# Editing a minibinder against a ribosomal-protein-alanine N-acetyltransferase

Target, the acetyltransferase from Parvularculaceae: MVLLDFPLNDPSNAILVEDGIYLRYPQERDYEHWAGIRAASRSHLQPFEPLWAVDELSMSSFRKRLRIYARDIRAGVCRPYFIFRSQDDMLVGGCTLSNIRRRAAMSATLGYWVGRDHIRKGYALSAVKAAVRSAFDTLKMERIEAACLPDNRASQNLLIKAGFRKEGVARNYLRINGKRRDHVLFGLDPEDFRKIDD

Starting binder: RRRRVLVIEFPGTDRNYEQVLRLLRRLLRYLERRGKGKEAEKRVEEAIREVEDRWRRKPYEEDPNDIIILRIDLSDDDQ

Structure prediction before any mutation:
Amino acid sequence: MVLLDFPLNDPSNAILVEDGIYLRYPQERDYEHWAGIRAASRSHLQPFEPLWAVDELSMSSFRKRLRIYARDIRAGVCRPYFIFRSQDDMLVGGCTLSNIRRRAAMSATLGYWVGRDHIRKGYALSAVKAAVRSAFDTLKMERIEAACLPDNRASQNLLIKAGFRKEGVARNYLRINGKRRDHVLFGLDPEDFRKIDD
Amino acid sequence: RRRRVLVIEFPGTDRNYEQVLRLLRRLLRYLERRGKGKEAEKRVEEAIREVEDRWRRKPYEEDPNDIIILRIDLSDDDQ
């Protein structure tokens, strides 16, 4: 792993460090590692994500995604992090704060994914903690939301471990892998987050 | 247009102090090899010393709610 992947030229370059990983925004140079981990993880991830386009893993689609991210970061409505292992700068997943709303809401939505070969190593939990901590402390959010498919018990258990509380079920909440699916809804406030011991 | 500020956020635990120092030392070596931005090198060296000082003075009982925000100006000198 080389320091050349270090994002020195991005004026909004925030790095969140947590328990053996760090979060930073995606860059064009991440494409090969991102496409590789996504391809290797397709059967693991696809049941829980919106249907992948035919060209989902192409360089042109990745560059388009980065342009959308840059716009949304500048507008303050999204913080789309990649998760890197600090030891060797390996890309292991992604963690996103989206739908960032201010004024009366002061809330954001959390989503994450971890590559097939990197599950059950604490990376997702560390990434969620880092993103949530930054959302509460830096963005001054008052609430973080998340949603999981009912049969995604691993994701539900991780959210509970990170301090989220189950709040109910939303019917036909999102289109996942081509079909509208019910989701279990979760919420987190700053007070409950700060009570978590590691 | 050339302003480059690195922001690092981390909880003040032994593990995270160690990780941040490792990251900053990698950055310093990268800047030194490039031979550019002597002011950026100085500011990274100062940040390393500040993080080391904070770690030495860290309370025995760690508080993961004690977030440290480090801002480092990596801007090059204008020619």

The site centred on the target's I15–E18 strand. The binder's first strand paired with it through backbone hydrogen bonds, while its first helix lay over target V17, D19 and G20. A binder loop and the second strand reached target R133, D137 and R194. All structures and binding effects here were computed, not measured.

## Round 1: F10→R

With F10→R, the target was predicted to find the binder a far looser partner. F10 had packed against target V17, and the variant could not be placed reliably. A charged side chain probably suited this hydrophobic spot poorly.

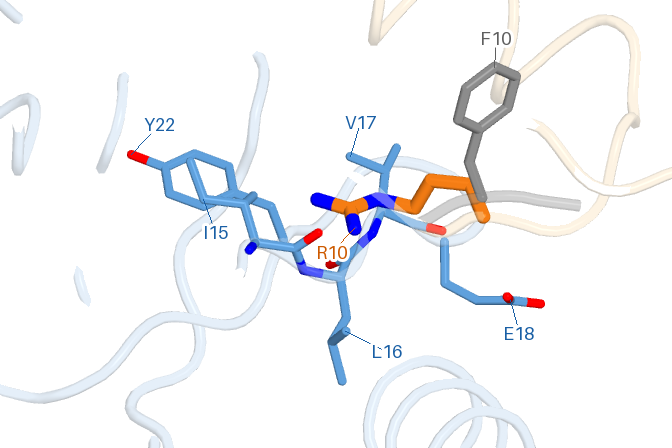
F10→R overlaid on the earlier pose near target V17, with the old side chain gray, the new orange and target residues blue. These views use one predicted model apiece and draw its polar contacts as dashes; the text counts only contacts that most of the models share.

## Round 2: R26→W

For the R26→W variant, binding was expected to be weaker than the working design's. In the first helix, R26 had formed a salt bridge with target D89. Tryptophan instead rested against target L4, D5 and F6, which apparently did not repay the lost charge pair.

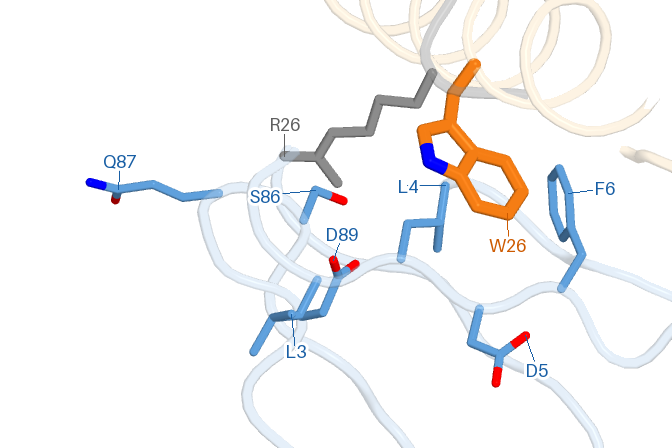
R26→W with target L4, D5, F6 and D89.

## Round 3: E9→A/R15→H

The modelled interaction suffered badly with E9→A/R15→H, and no dependable pose emerged. Binder E9 had hydrogen-bonded to target S134 and T138, and R15 had lain against target D19. Alanine cannot make side-chain hydrogen bonds, but either edit could have caused the loss.

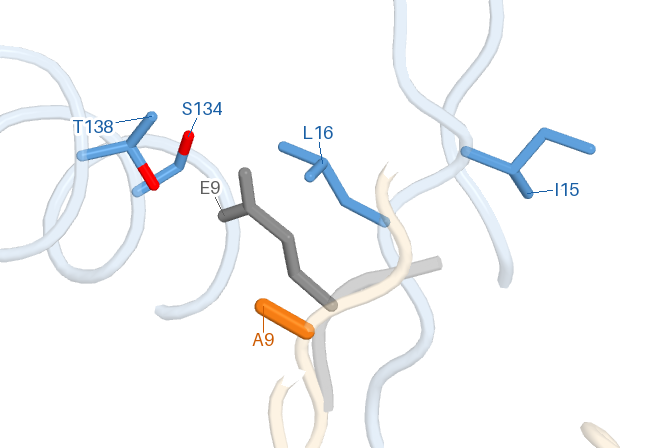
E9→A with target L16, S134 and T138.

## Round 4: T13→R/N16→D

T13→R/N16→D was expected to improve binding and was carried forward. Loop residue T13 had made no lasting contact, whereas arginine formed salt bridges with target E18 and D19, despite the nearby positive K129 and R133. D16 kept asparagine's hydrogen bond to the target D19 backbone, though beside a like charge.

The pose shifted, adding salt bridges from binder R15 to target D19 and binder D66 to target R194. The new charge pairs plausibly helped, but this round could not separate the edits.

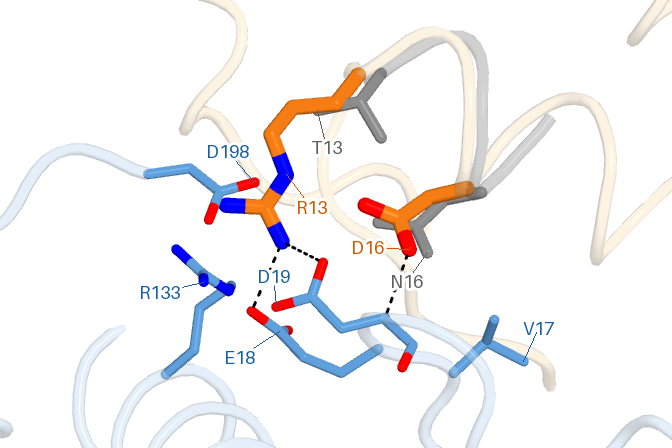
T13→R/N16→D with target E18, D19, R133 and D198.

## Round 5: L74→Y

L74→Y was predicted to bind about as well as the working design and was not kept. Neither side chain held a steady contact with the target from this loop position.

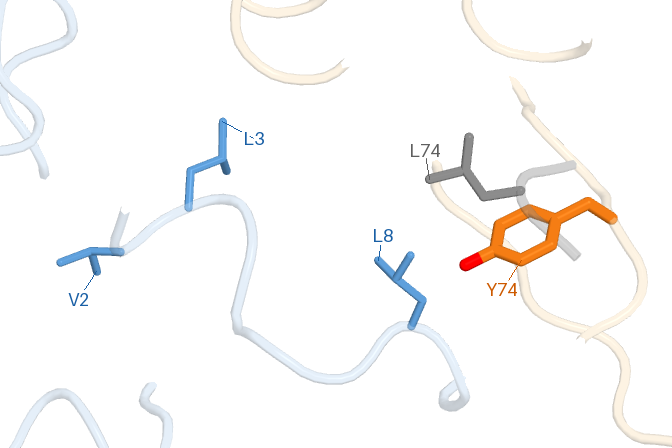
L74→Y with target V2, L3 and L8.

## Round 6: V7→T/Y30→E

With V7→T/Y30→E, the target was predicted to gain a tighter partner, and both edits were kept. Threonine, β-branched like valine, preserved the strand's packing on target A14 and backbone bond to I15. Y30 had grazed target M1, while glutamate made no steady contact. Binder R3 gained a backbone hydrogen bond to target N9, but the contacts offered no clear explanation.

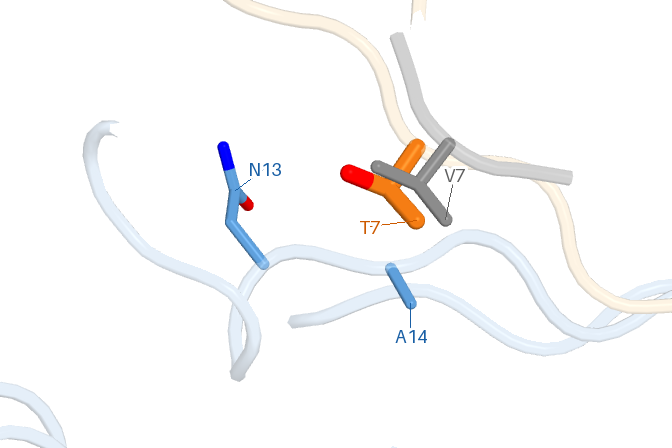
V7→T with target N13 and A14.

## Round 7: R4→L/R54→W

For R4→L/R54→W, the expectation was weaker binding. Binder R4 had brushed target N9, and leucine only brushed L8 and N9. Position 54, in the second helix, made no steady contact either way. These slight changes did not explain the loss.

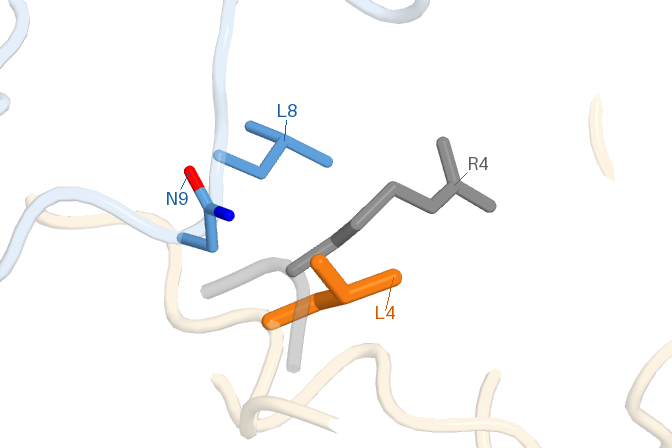
R4→L with target L8 and N9.

## Round 8: R13→I

The predicted interaction suffered greatly with R13→I. Arginine's salt bridge to target E18 disappeared, isoleucine found no steady contact, and binder D16 now sat near the like charge of E18. This lone edit suggested that the acidic patch rewarded a long, positive side chain.

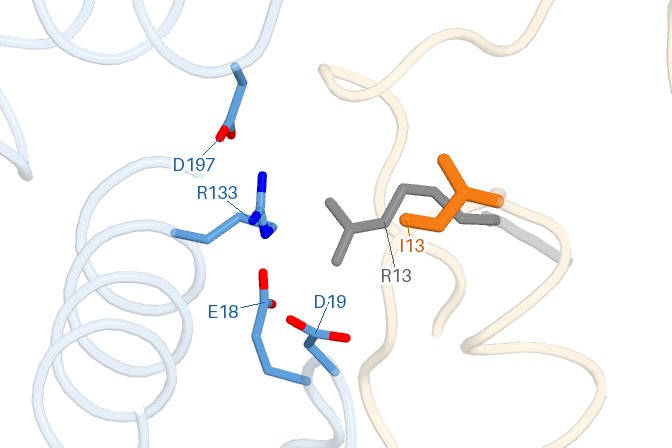
R13→I with target E18, D19, R133 and D197.

## Round 9: P11→R/R13→K

P11→R/R13→K was expected to weaken binding. Binder P11 had packed on target E18 and R133. Its replacement gained a salt bridge with target D197 but put positive charge beside R133. Lysine at 13 paired with target D19 instead of E18. Either repulsion or the lost E18 contacts could have been responsible.

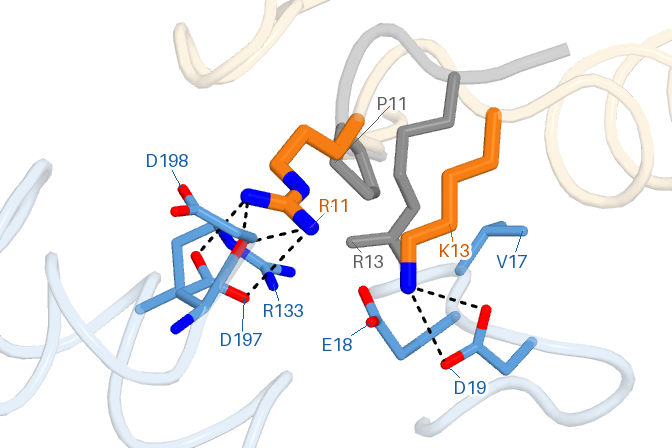
P11→R/R13→K with target E18, D19, R133 and D197.

## Round 10: R13→N/D73→Y

As a variant of the working design, R13→N/D73→Y was a weaker predicted binder. Short, neutral asparagine lost the salt bridge to target E18, and position 73 made no steady contact before or after. The result fitted a preference for arginine at 13, though tyrosine's share was unknown.

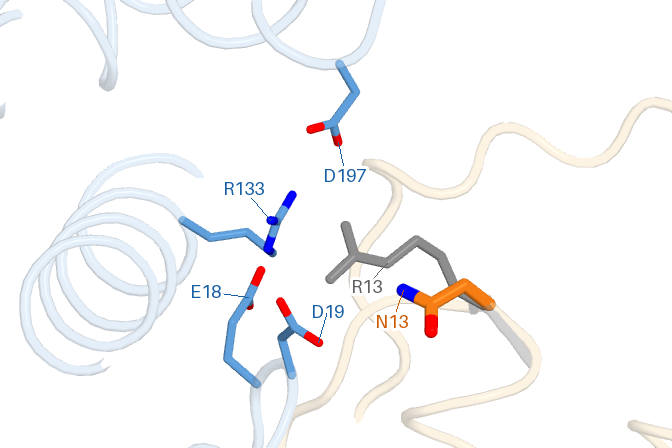
R13→N with target E18, D19, R133 and D197.

## Round 11: F10→R/R26→E

F10→R/R26→E gave the target a much looser predicted partner, with no trustworthy pose. The edits removed the ring that packed on target V17 and the arginine that bonded to target D89 and the S86 backbone. Glutamate might repel D89, but F10→R alone had been similarly damaging in round 1, so no separate cost could be assigned.

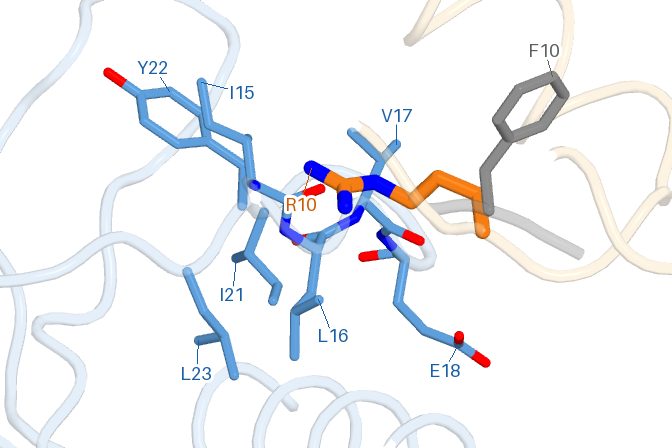
F10→R overlaid on the earlier pose near target V17, I21 and Y22.

## Round 12: I67→T

For I67→T, binding was expected to be stronger, and the edit joined the working design. In the second strand, isoleucine had simply packed on target D137. Threonine kept that packing and added hydrogen bonds to D137 through both side chain and backbone. A small hydroxyl-bearing residue probably suited the carboxylate better than a hydrocarbon did. Binder E9 also regained a hydrogen bond to target T138 that had been lost in round 4.

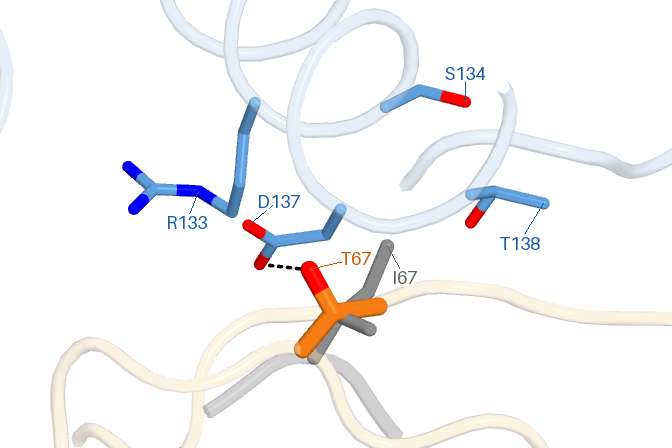
I67→T with target R133, S134, D137 and T138.

## Round 13: V5→L/L6→Y

The modelled interaction suffered heavily with V5→L/L6→Y. Binder L6 had packed against target L8 and I15, whereas tyrosine merely grazed I15. Position 5 remained marginal, and binder R4 and L27 lost contacts near the target's N-terminus. The larger ring may have fitted poorly, although neither edit was tested alone.

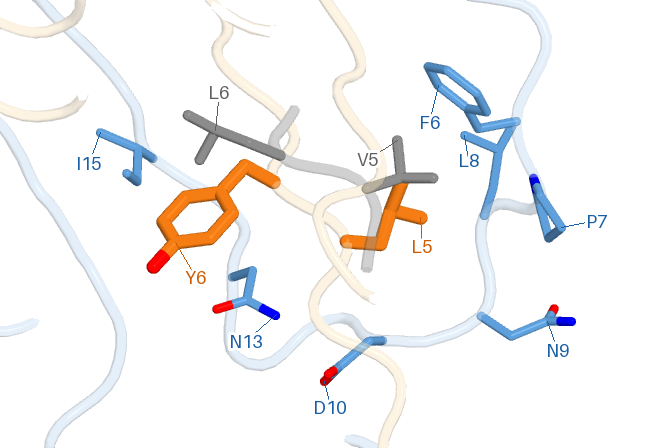
V5→L/L6→Y with target F6, L8, N9 and I15.

## Round 14: V5→I/E50→R

V5→I/E50→R was expected to weaken binding. Valine had skimmed target L8, isoleucine skimmed target P11 and N13, and position 50 had no steady contact in either form. Binder L6 lost its packing on target L8, hinting at a disturbed strand, but the cause remained unclear.

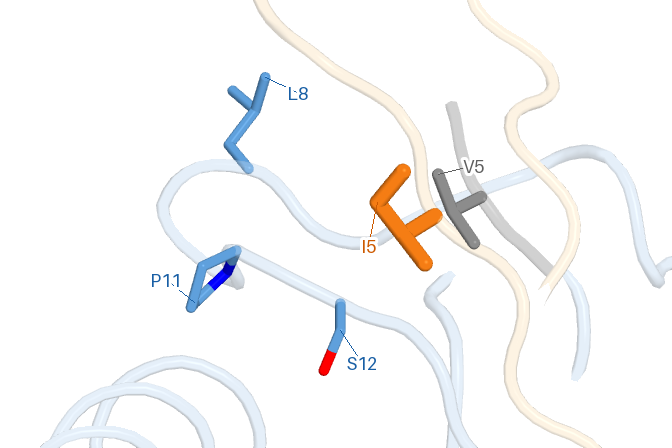
V5→I with target L8, P11 and S12.

## Round 15: D16→F

D16→F was a weaker predicted binder than the working design. Phenylalanine lay against target E18 and D19 but gave up the hydrogen bond to the D19 backbone, and binder P11 lost its packing on E18. A bulky nonpolar ring seemed ill suited to this polar patch, even though it removed a like charge.

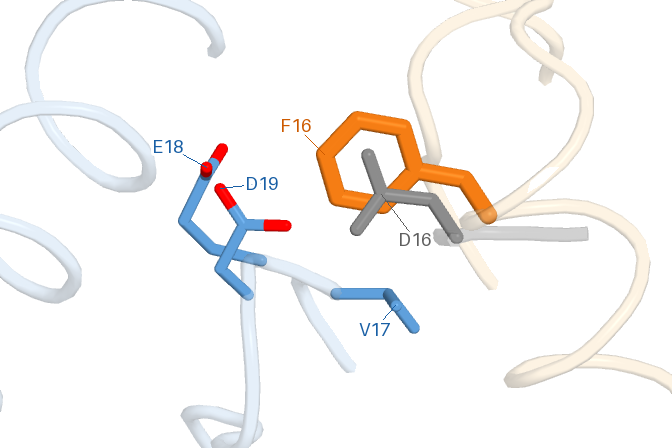
D16→F with target V17, E18 and D19.

## Round 16: D16→N/L74→I

With D16→N/L74→I, the target was predicted to find a looser partner. Asparagine kept the bond to the target D19 backbone, yet binder R15 lost its salt bridge to D19. Isoleucine at 74 lost leucine's faint contacts with target L4 and L8. Relieving the apparent repulsion at 16 thus brought no net gain, though the second edit clouded the comparison.

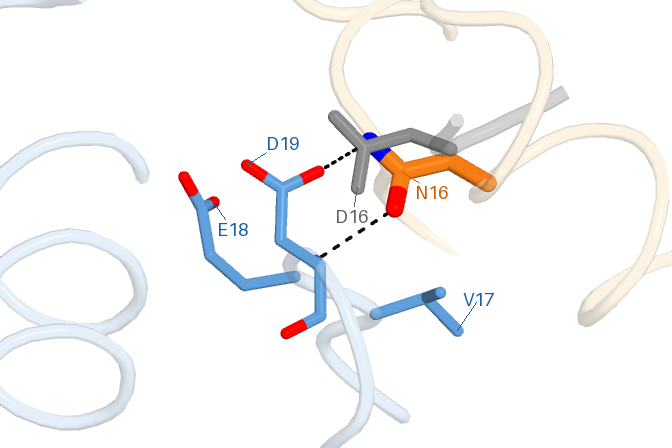
D16→N with target V17, E18 and D19.

## What the target wants

The best design combined V7→T/T13→R/N16→D/Y30→E/I67→T. It was predicted to bind far better than the starting binder, with a confidently modelled interface.

Final binder: RRRRVLTIEFPGRDRDYEQVLRLLRRLLRELERRGKGKEAEKRVEEAIREVEDRWRRKPYEEDPNDTIILRIDLSDDDQ

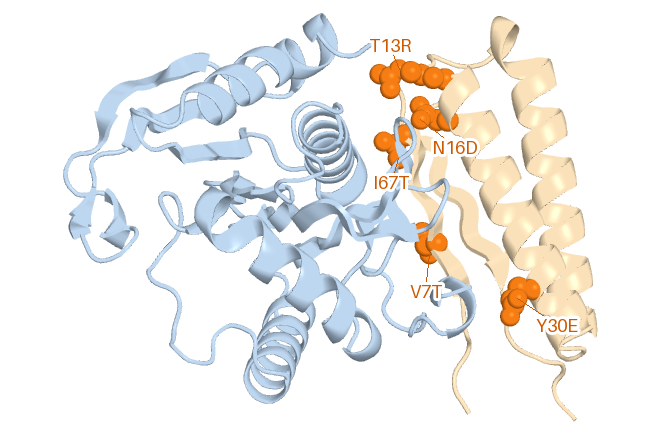
The final complex, with the target pale blue, the binder pale orange and side chains that differ from the start as orange spheres.

The predictions favor keeping the backbone pairing of binder positions 7 and 9 with target I15 and V17, along with a hydrophobic F10 against V17. With less certainty, since they were changed only in pairs, they favor L6 against target L8 and I15, E9 bonding to target S134 and T138, and P11 beside target R133.

Around that strand, they favor polar partners for the target's acidic residues: arginine at 13 for E18, arginine at 26 for D89, threonine at 67 for D137, and a small hydrogen-bonding residue at 16, aspartate in the best design, for the D19 backbone. They disfavor arginine at 10, uncharged replacements for R13, and aromatic rings that displace the polar bonds at 16 or 26.